Student: The target is chorismate mutase from Methanomicrobia, with this sequence: MDLSAVREEIRKIDLKIAELIKARTDLAIHVYKAKKEQNFAIVDNKQVEDVLRRAEEFAIANGLNSDAMKRIFEILIEMNTDEQERFLREGIE

The starting minibinder is: SEEIRRSVEEMKRMAEVMSTEELEARMDSLNEYLQSLYNELAKLQASGDDSEETRRLKREKYAQAKIARLEMRVLRRALSRNAKQQ

Predicted structure:
């Protein structure tokens, strides 16, 4: 496979990643509403730790850099938290 | 944002010399503090008060929440480093 073909495959993968990040972030409204019913705890440290642990385990099992994978998921978690803060700021019920 | 950077860098320096038990205790403290900030923000939002004083208070609490979240990230990395050394 030449460089041009490899770059095209990477572009296709990048689009899938972006679409999945969008889909994941779109769930923030459902997370926000469920947490609002319980006690307005936007941040759940146990859940954050569980997400990061799973990301680390997947990376190790598949020969990926586990620290890099955890950093990626830290960013995804922050994107979700930012959306939940926006819903709070906007008064979403 | 210079306040945020300064707070995070100080937490990084402190975390380098903290024991696992100290890191866990600090993480628990920050988590409770962060929950309290969001609970207060929810109360301020529910009040319907749109005064400048309330808007200023919200901005301060959102900024404090951002700092706490970043500090917790620093503490999680320090705890992870300690776990790898065991």
């Amino acid at each position: 496979m030449d460089l041009s073909a490899v770059r095209e495959e990477i572009r296709k993968i990048d689009l899938k990643i972006a679409e999945l990040i969008k889909a994941r972030t779109d769930l923030a409204i459902h997370v926000y509403k469920a947490k609002k019913e319980q006690n307005f705890a936007i941040v759940d440290n146990k859940q954050v730790e569980d997400v990061l642990r799973r990301a680390e385990e997947f990376a190790i099992a598949n020969g990926l850099n586990s620290d890099a994978m955890k950093r990626i998921f830290e960013i995804l978690i922050e994107m979700n938290t930012d959306e939940q803060e926006r819903f709070l700021r906007e008064g979403i019920e | 944002s210079e306040e945020i950077r300064r707070s995070v860098e100080e937490m990084k320096r402190m975390a380098e010399v903290m024991s696992t038990e100290e890191l866990e205790a600090r993480m628990d403290s920050l988590n409770e503090y962060l929950q309290s900030l969001y609970n207060e923000l929810a109360k301020l939002q529910a009040s319907g008060d749109d005064s400048e004083e309330t808007r200023r208070l919200k901005r301060e609490k959102y900024a404090q929440a951002k700092i706490a979240r970043l500090e917790m990230r620093v503490l999680r990395r320090a705890l992870s480093r300690n776990a790898k050394q065991q």

Tutor: Every structure and effect on binding here is a computed estimate, presumably reasonable but never measured.

Student: Should I worry that S80D might wreck binding?

Tutor: No, predicted binding stays about the same. Ser80, on the binder's third helix, hydrogen-bonds to target Lys70, and aspartate turns that into a salt bridge. Trading one polar link for another apparently gains little, so the starting design remains the parent.

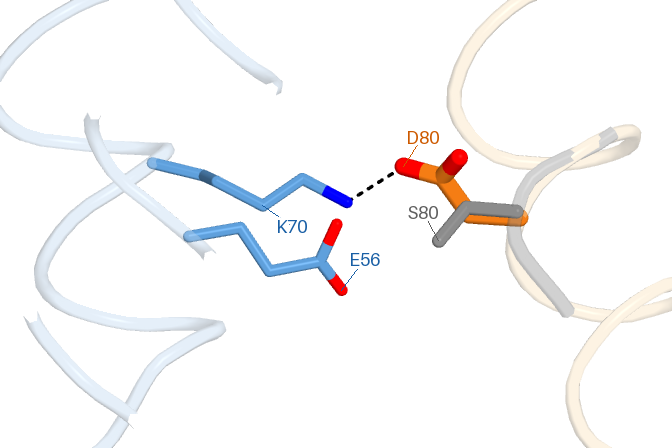
S80D near target Glu56 and Lys70, with the old side chain gray, the new one orange and target residues blue. Here and below, any dashes link polar atoms that lie close in one sampled model; the text counts only contacts that most of the models share.

Student: What is the impact of Y38H/R73Q on binding strength?

Tutor: It is predicted to decrease. On the binder's second helix, His38 keeps tyrosine's contacts with target Ile42 and Glu85 and adds Leu88. On the third, Gln73 lies against target Glu74 as arginine did. Other contacts come and go, with binder Ala42 leaving target Phe40 and binder Lys66 losing its salt bridge to Glu78. That rearrangement may be the cost, but neither change can be singled out.

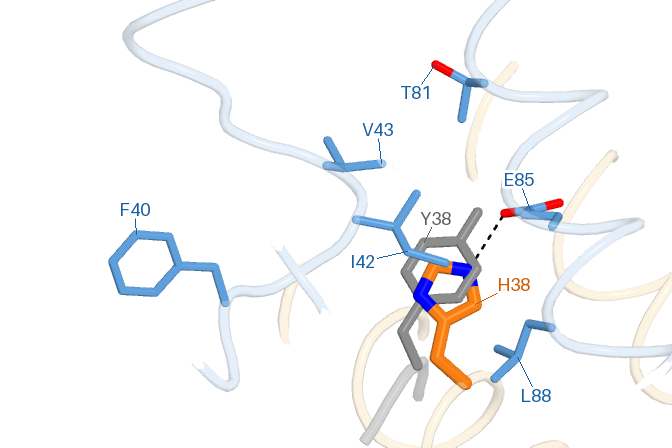
Y38H among target Phe40, Ile42, Glu85 and Leu88.

Student: How does N31K/M72E compare with the parent in affinity?

Tutor: It is expected to fall short. Binder Asn31 only grazes target Val43 and Asn45, whereas lysine rests on Asn45 and pairs with Glu49. However, binder Met72 had leaned on Asn45, and glutamate finds no lasting partner. Binder Arg76 also loses its hydrogen bond to Asn45. The new salt bridge seemingly cannot repay the losses.

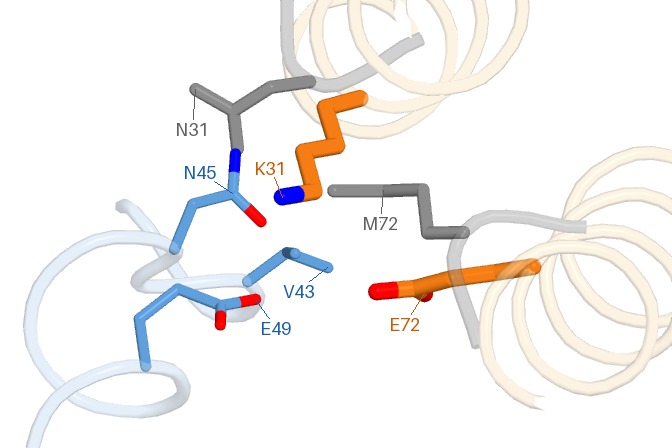
N31K/M72E with target Val43, Asn45 and Glu49.

Student: Does K66S/R69E make this a better binder?

Tutor: No, a far worse one by prediction, with no reliable placement on the target. In the parent's third helix, Lys66 pairs with target Glu78, while Arg69 forms salt bridges with Glu78, Asp82 and Glu85. Removing those positive charges and pointing a carboxylate at the acidic patch probably turns attraction into repulsion.

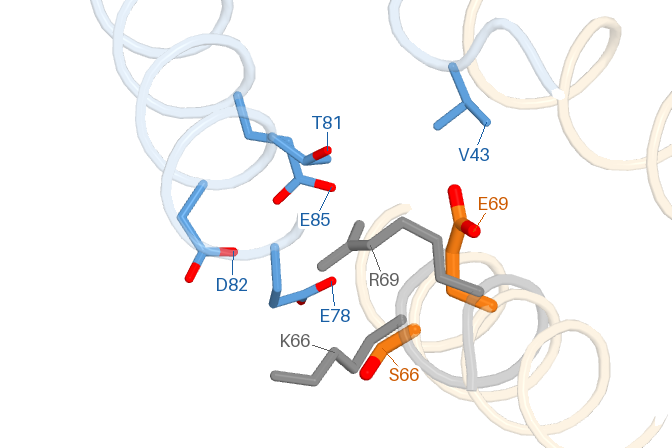
K66S/R69E laid onto the parent's pose, beside target Glu78, Asp82 and Glu85.

Student: I'm worried N39V/R69H might ruin binding. Should I be?

Tutor: Yes, binding is predicted to worsen sharply. Binder position 39 only brushes target Asn39 and Phe40 with either side chain. Binder His69 still touches target Thr81 and hydrogen-bonds to Glu85, but arginine's salt bridges vanish. Histidine is shorter and mostly neutral, making it the likelier culprit, though it is not tested alone.

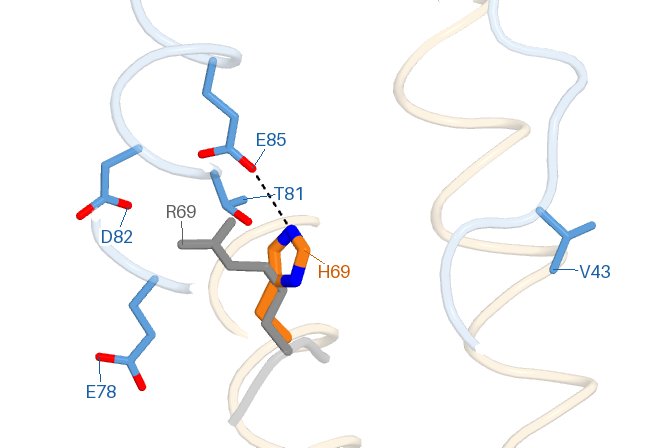
R69H facing target Glu78, Thr81, Asp82 and Glu85.

Student: Identify the effect of Q35N/K84R on binding strength.

Tutor: Computed binding strength increases, and this variant becomes the parent. On the second helix, Gln35 hardly reaches target Val43. Asn35 nestles against target Ala41 and Val43 and hydrogen-bonds to the backbone of Ile42 and Val43. Binder Asn31 also gains bonds to the backbone of target Val43 and Asn45, although Lys66 loses its salt bridge. Binder Arg84 simply retains lysine's pairing with target Asp67. The shorter amide plausibly fits this target loop better, but the changes arrive together, so credit is uncertain.

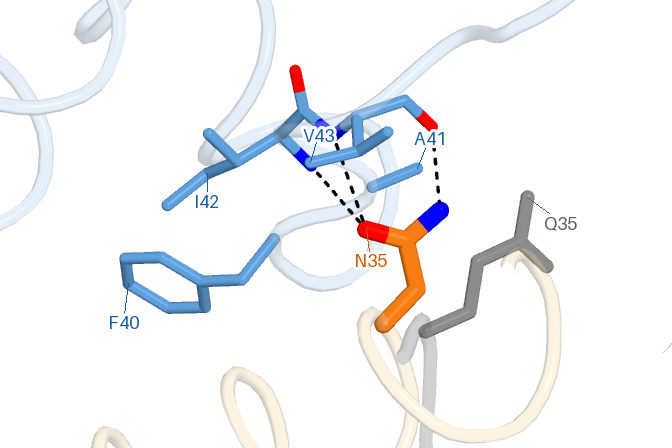
Q35N alongside target Phe40, Ala41, Ile42 and Val43.

Student: How does the affinity of K43A compare with the parent's?

Tutor: The predictions match closely. Neither lysine nor alanine at this spot on the binder's second helix holds a contact with the target, so there is presumably little to lose. The parent keeps Lys43.

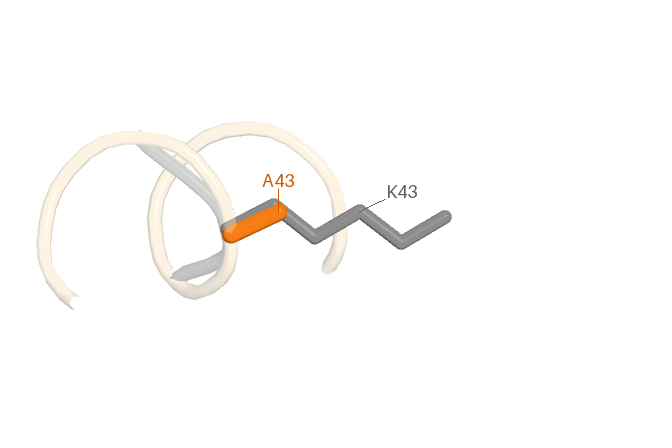
K43A on the binder, with no target residue close enough to draw.

Student: Does L34D improve the binder?

Tutor: No, modelled binding is much weaker. Leu34, on the second helix, sits against target Val43, and aspartate gives up that contact. Neighbouring binder Asn35 loses its hold on Val43 too. A charged group prefers water to a hydrophobic valine, which probably unsettles this part of the interface.

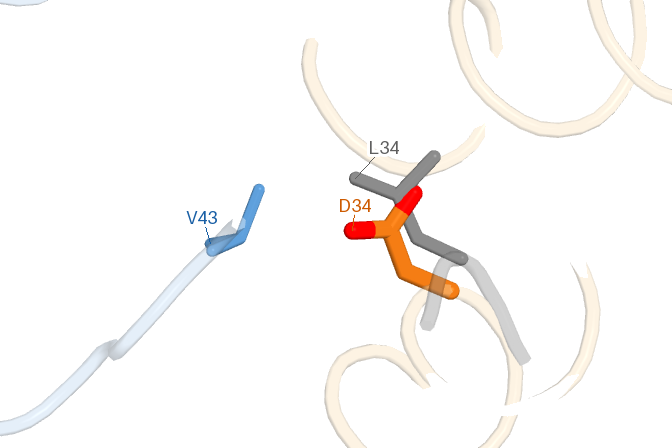
L34D opposite target Val43.

Student: Is there reason to fear that Y62W harms binding?

Tutor: No, it is predicted to enhance it, and Trp62 is carried forward. In the parent, Tyr62 on the third helix touches target Arg89 and hydrogen-bonds to its backbone. Tryptophan gives up that bond but spreads across target Glu85, Leu88 and Arg89, while binder Gln45 picks up a bond to the Arg89 backbone. The broader ring likely covers more nonpolar surface on this target helix.

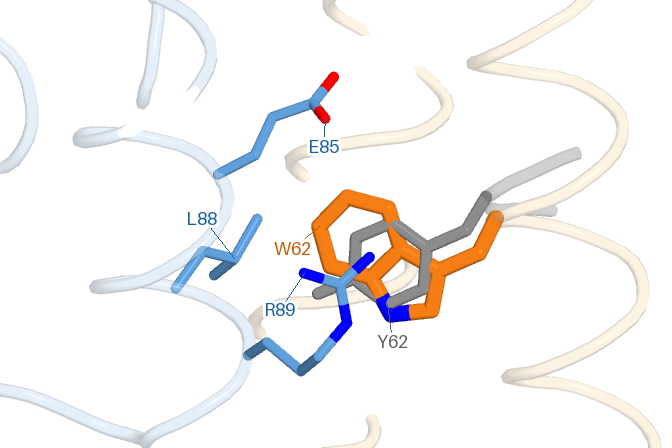
Y62W beside target Glu85, Leu88 and Arg89.

Student: What does W62D/M72V do to binding strength?

Tutor: Predicted strength drops steeply. Binder Asp62 reaches only target Arg89, abandoning Glu85 and Leu88, and Val72 loses the contact methionine makes with target Val43 in this parent. Binder Asn31 also loses its bonds to the target backbone. Both replacements are shorter, and aspartate brings negative charge toward Glu85, so either could contribute.

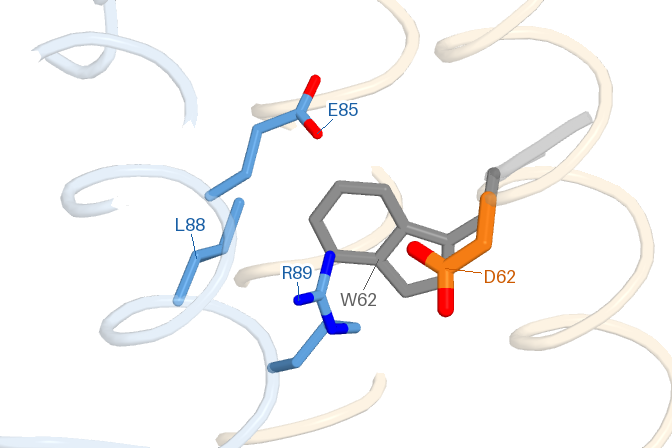
W62D with target Glu85, Leu88 and Arg89.

Student: Where does Q45K/S80D stand against the parent in affinity?

Tutor: It is predicted to outperform it, and both changes are kept. Binder Lys45 stays against target Gly91 but drops glutamine's bond to the Arg89 backbone. Binder Ser80 scarcely meets target Lys70 in this parent, whereas aspartate forms salt bridges with Lys70 and Arg71, despite the nearby negative Glu74. Those bridges may help, yet S80D alone made little difference earlier. The gain could come from Lys45, the altered parent or the combination.

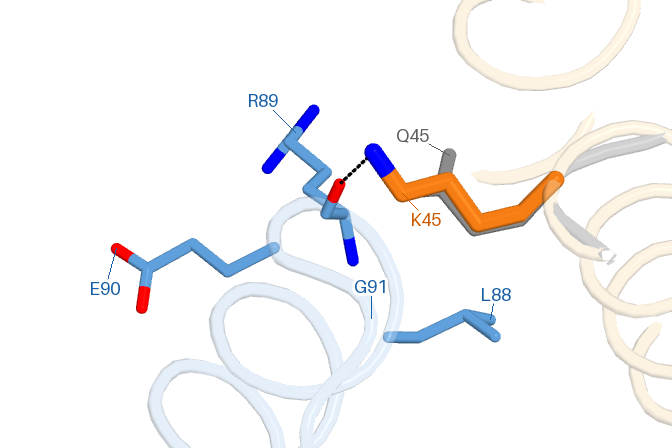
Q45K near target Leu88, Arg89, Glu90 and Gly91.

Student: Is the binder better with N31D/R69V?

Tutor: No, it is computed to be far worse. Binder Asp31 keeps the bond to the backbone of target Asn45 but loses the one to Val43, perhaps because aspartate lacks asparagine's hydrogen-bond donor. Binder Val69 merely skims target Glu85, giving up arginine's contact with Thr81 and its salt bridges to Asp82 and Glu85. Separate parts of the interface suffer at once, so the blame cannot be divided.

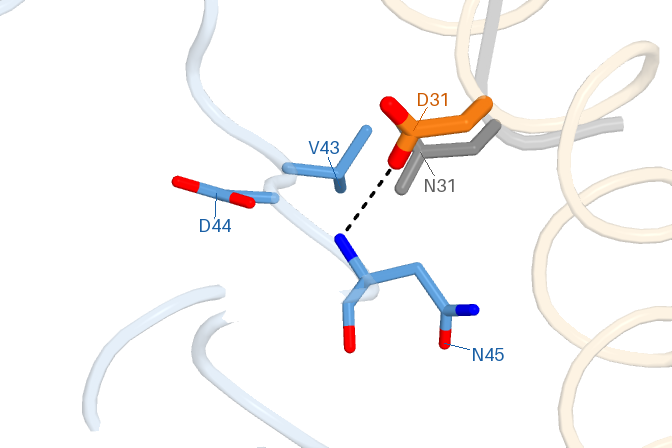
N31D next to target Val43, Asp44 and Asn45.

Student: Should I be concerned that N35H might damage binding?

Tutor: Yes, binding is expected to weaken. Binder His35 still touches target Ala41, but loses asparagine's packing on Val43 and its bonds to the Ile42 and Val43 backbone. The ring probably cannot place its polar atoms where the small amide does. Glutamine lacked these bonds too, which suggests that reach and shape matter as much as polarity.

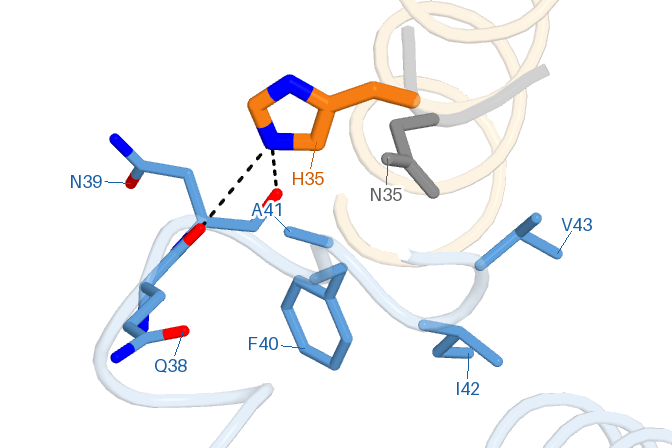
N35H along target Phe40, Ala41, Ile42 and Val43.

Student: Tell me the impact of N31R on binding strength.

Tutor: It decreases in the prediction. Binder Arg31 still lies against target Val43 and Asn45, but without asparagine's hydrogen bonds to their backbone. Binder Met27, Met72 and Arg76 also lose contacts with Asn45. The long side chain seems to disturb a closely fitted cluster.

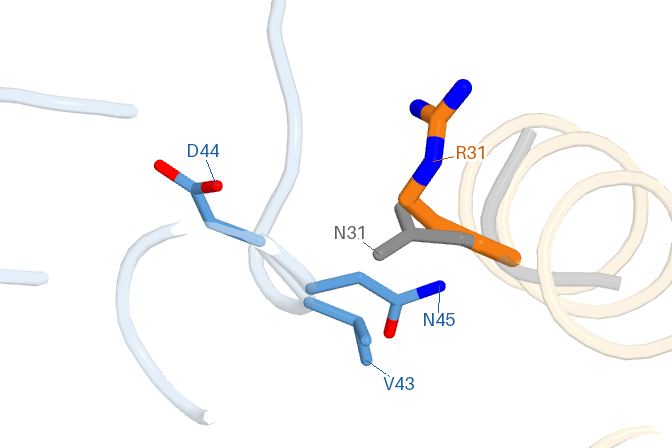
N31R beside target Val43, Asp44 and Asn45.

Student: How does N31W/W62Y measure up to the parent in affinity?

Tutor: Its modelled affinity falls far short. Binder Trp31 keeps a bond to the backbone of target Val43 but loses the one to Asn45. Returning binder position 62 to tyrosine forfeits target Leu88. Tyrosine was already the weaker option there, and a bulky ring at 31 plausibly adds to the cost.

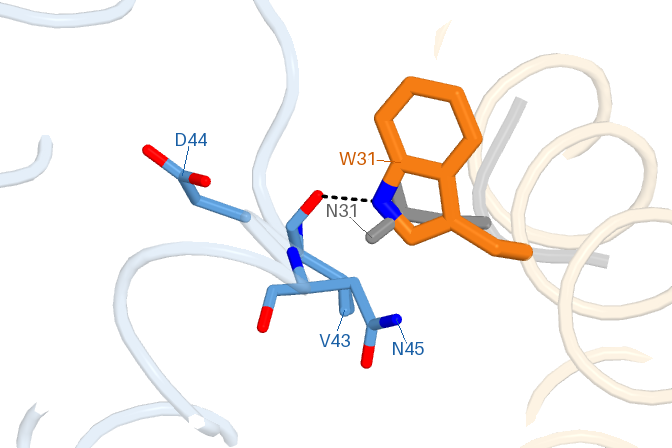
N31W with target Val43, Asp44 and Asn45.

Student: Does R73K make for a better binder?

Tutor: No, it is predicted to be much the same. In this parent, Arg73 on the third helix only grazes target Glu78, and lysine does likewise with the same charge. The position looks peripheral, and arginine stays.

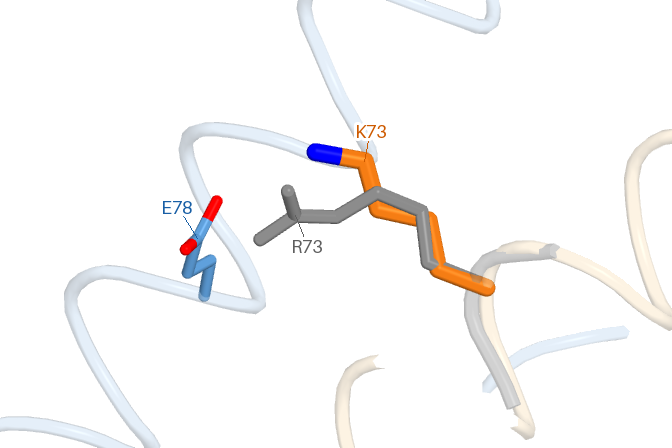
R73K near target Glu78.

Student: I'm worried M27H could spoil binding. Should I be?

Tutor: Yes, predicted binding worsens. Met27, on the second helix, rests against target Asn45. Histidine keeps that contact and adds hydrogen bonding, as does binder Asp28, but binder Met72 and Arg76 let go of Asn45. The new bonds may merely displace more useful contacts, though the contacts alone don't settle it.

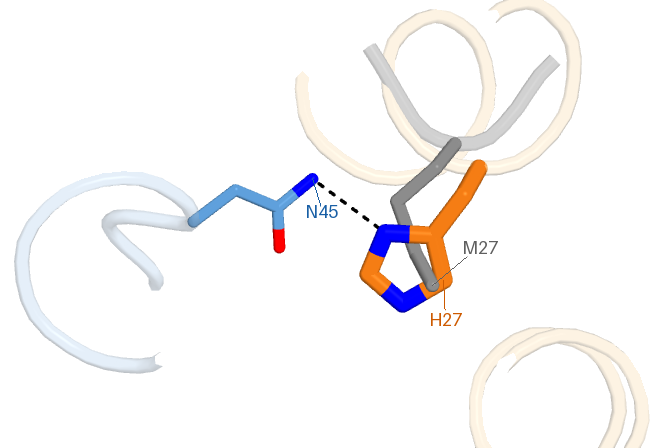
M27H beside target Asn45.

Student: How does N35D/Y38K affect binding strength?

Tutor: It is predicted to fall greatly, and no dependable bound arrangement emerges. In the parent, Asn35 bonds to the target loop's backbone, while Tyr38 lies across target Ile42, Val43, Glu85 and Leu88 and hydrogen-bonds to Glu85. Replacing an amide and an aromatic ring with charged groups probably undermines both the bonding and the hydrophobic packing, though their separate effects are unknown.

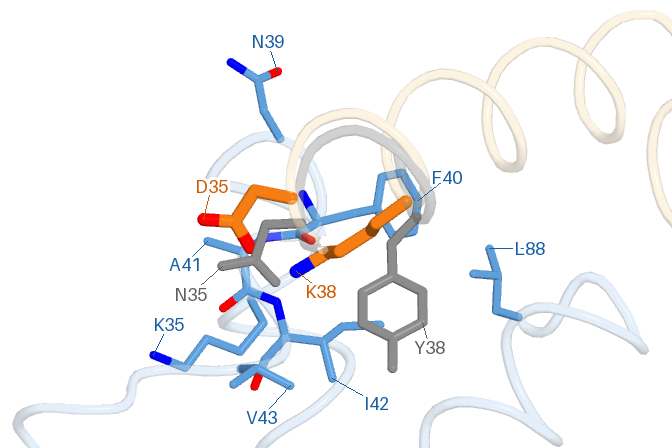
N35D/Y38K laid onto the parent's pose, near target Ala41, Ile42, Val43 and Leu88.

Student: Which design comes out best overall?

Tutor: The one carrying Q35N/Q45K/Y62W/S80D/K84R. It is predicted to bind far better than the starting design, with a confidently modelled interface. Its sequence is: SEEIRRSVEEMKRMAEVMSTEELEARMDSLNEYLNSLYNELAKLKASGDDSEETRRLKREKWAQAKIARLEMRVLRRALDRNARQQ

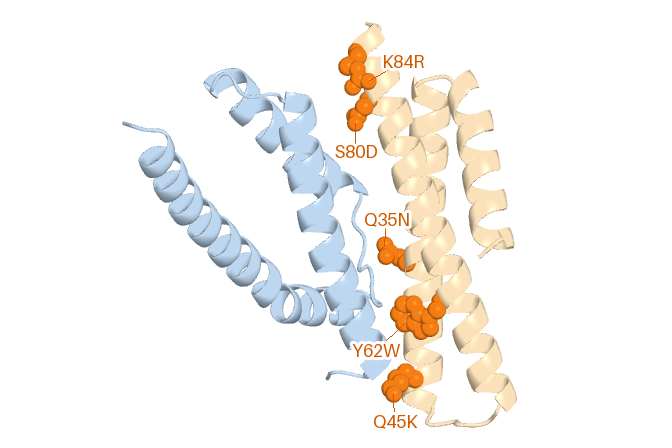
The whole final complex, with the target pale blue, the binder pale orange and side chains that differ from the start as orange spheres.

Student: So what does this target want from a binder?

Tutor: Along the target stretch from Ala41 to Asn45, the predictions favor small amides that bond to the backbone, namely binder Asn31 and Asn35, with hydrophobic Leu34 against target Val43. Single changes support each of these, and also methionine over histidine at binder position 27, which joins Met72 and Arg76 around target Asn45.

Near target Glu85 and Leu88, they favor aromatic rings: tryptophan at binder position 62 and probably tyrosine at 38. Target Asp82 and Glu85 appear to want a long, positive side chain at binder position 69. Every variant lacking that arginine fares far worse, although each carries another change. Binder Asp80 and Arg84 complement target Lys70, Arg71 and Asp67, but their individual benefit is unproven, as is that of binder Lys45. Binder positions 43 and 73 tolerate alanine and lysine respectively.

The predictions argue against putting an acid at binder position 34, enlarging either asparagine, shrinking Trp62 or removing the positive charge at 69. They also caution against adding a salt bridge or hydrogen bond at the expense of the contacts already gathered around target Asn45.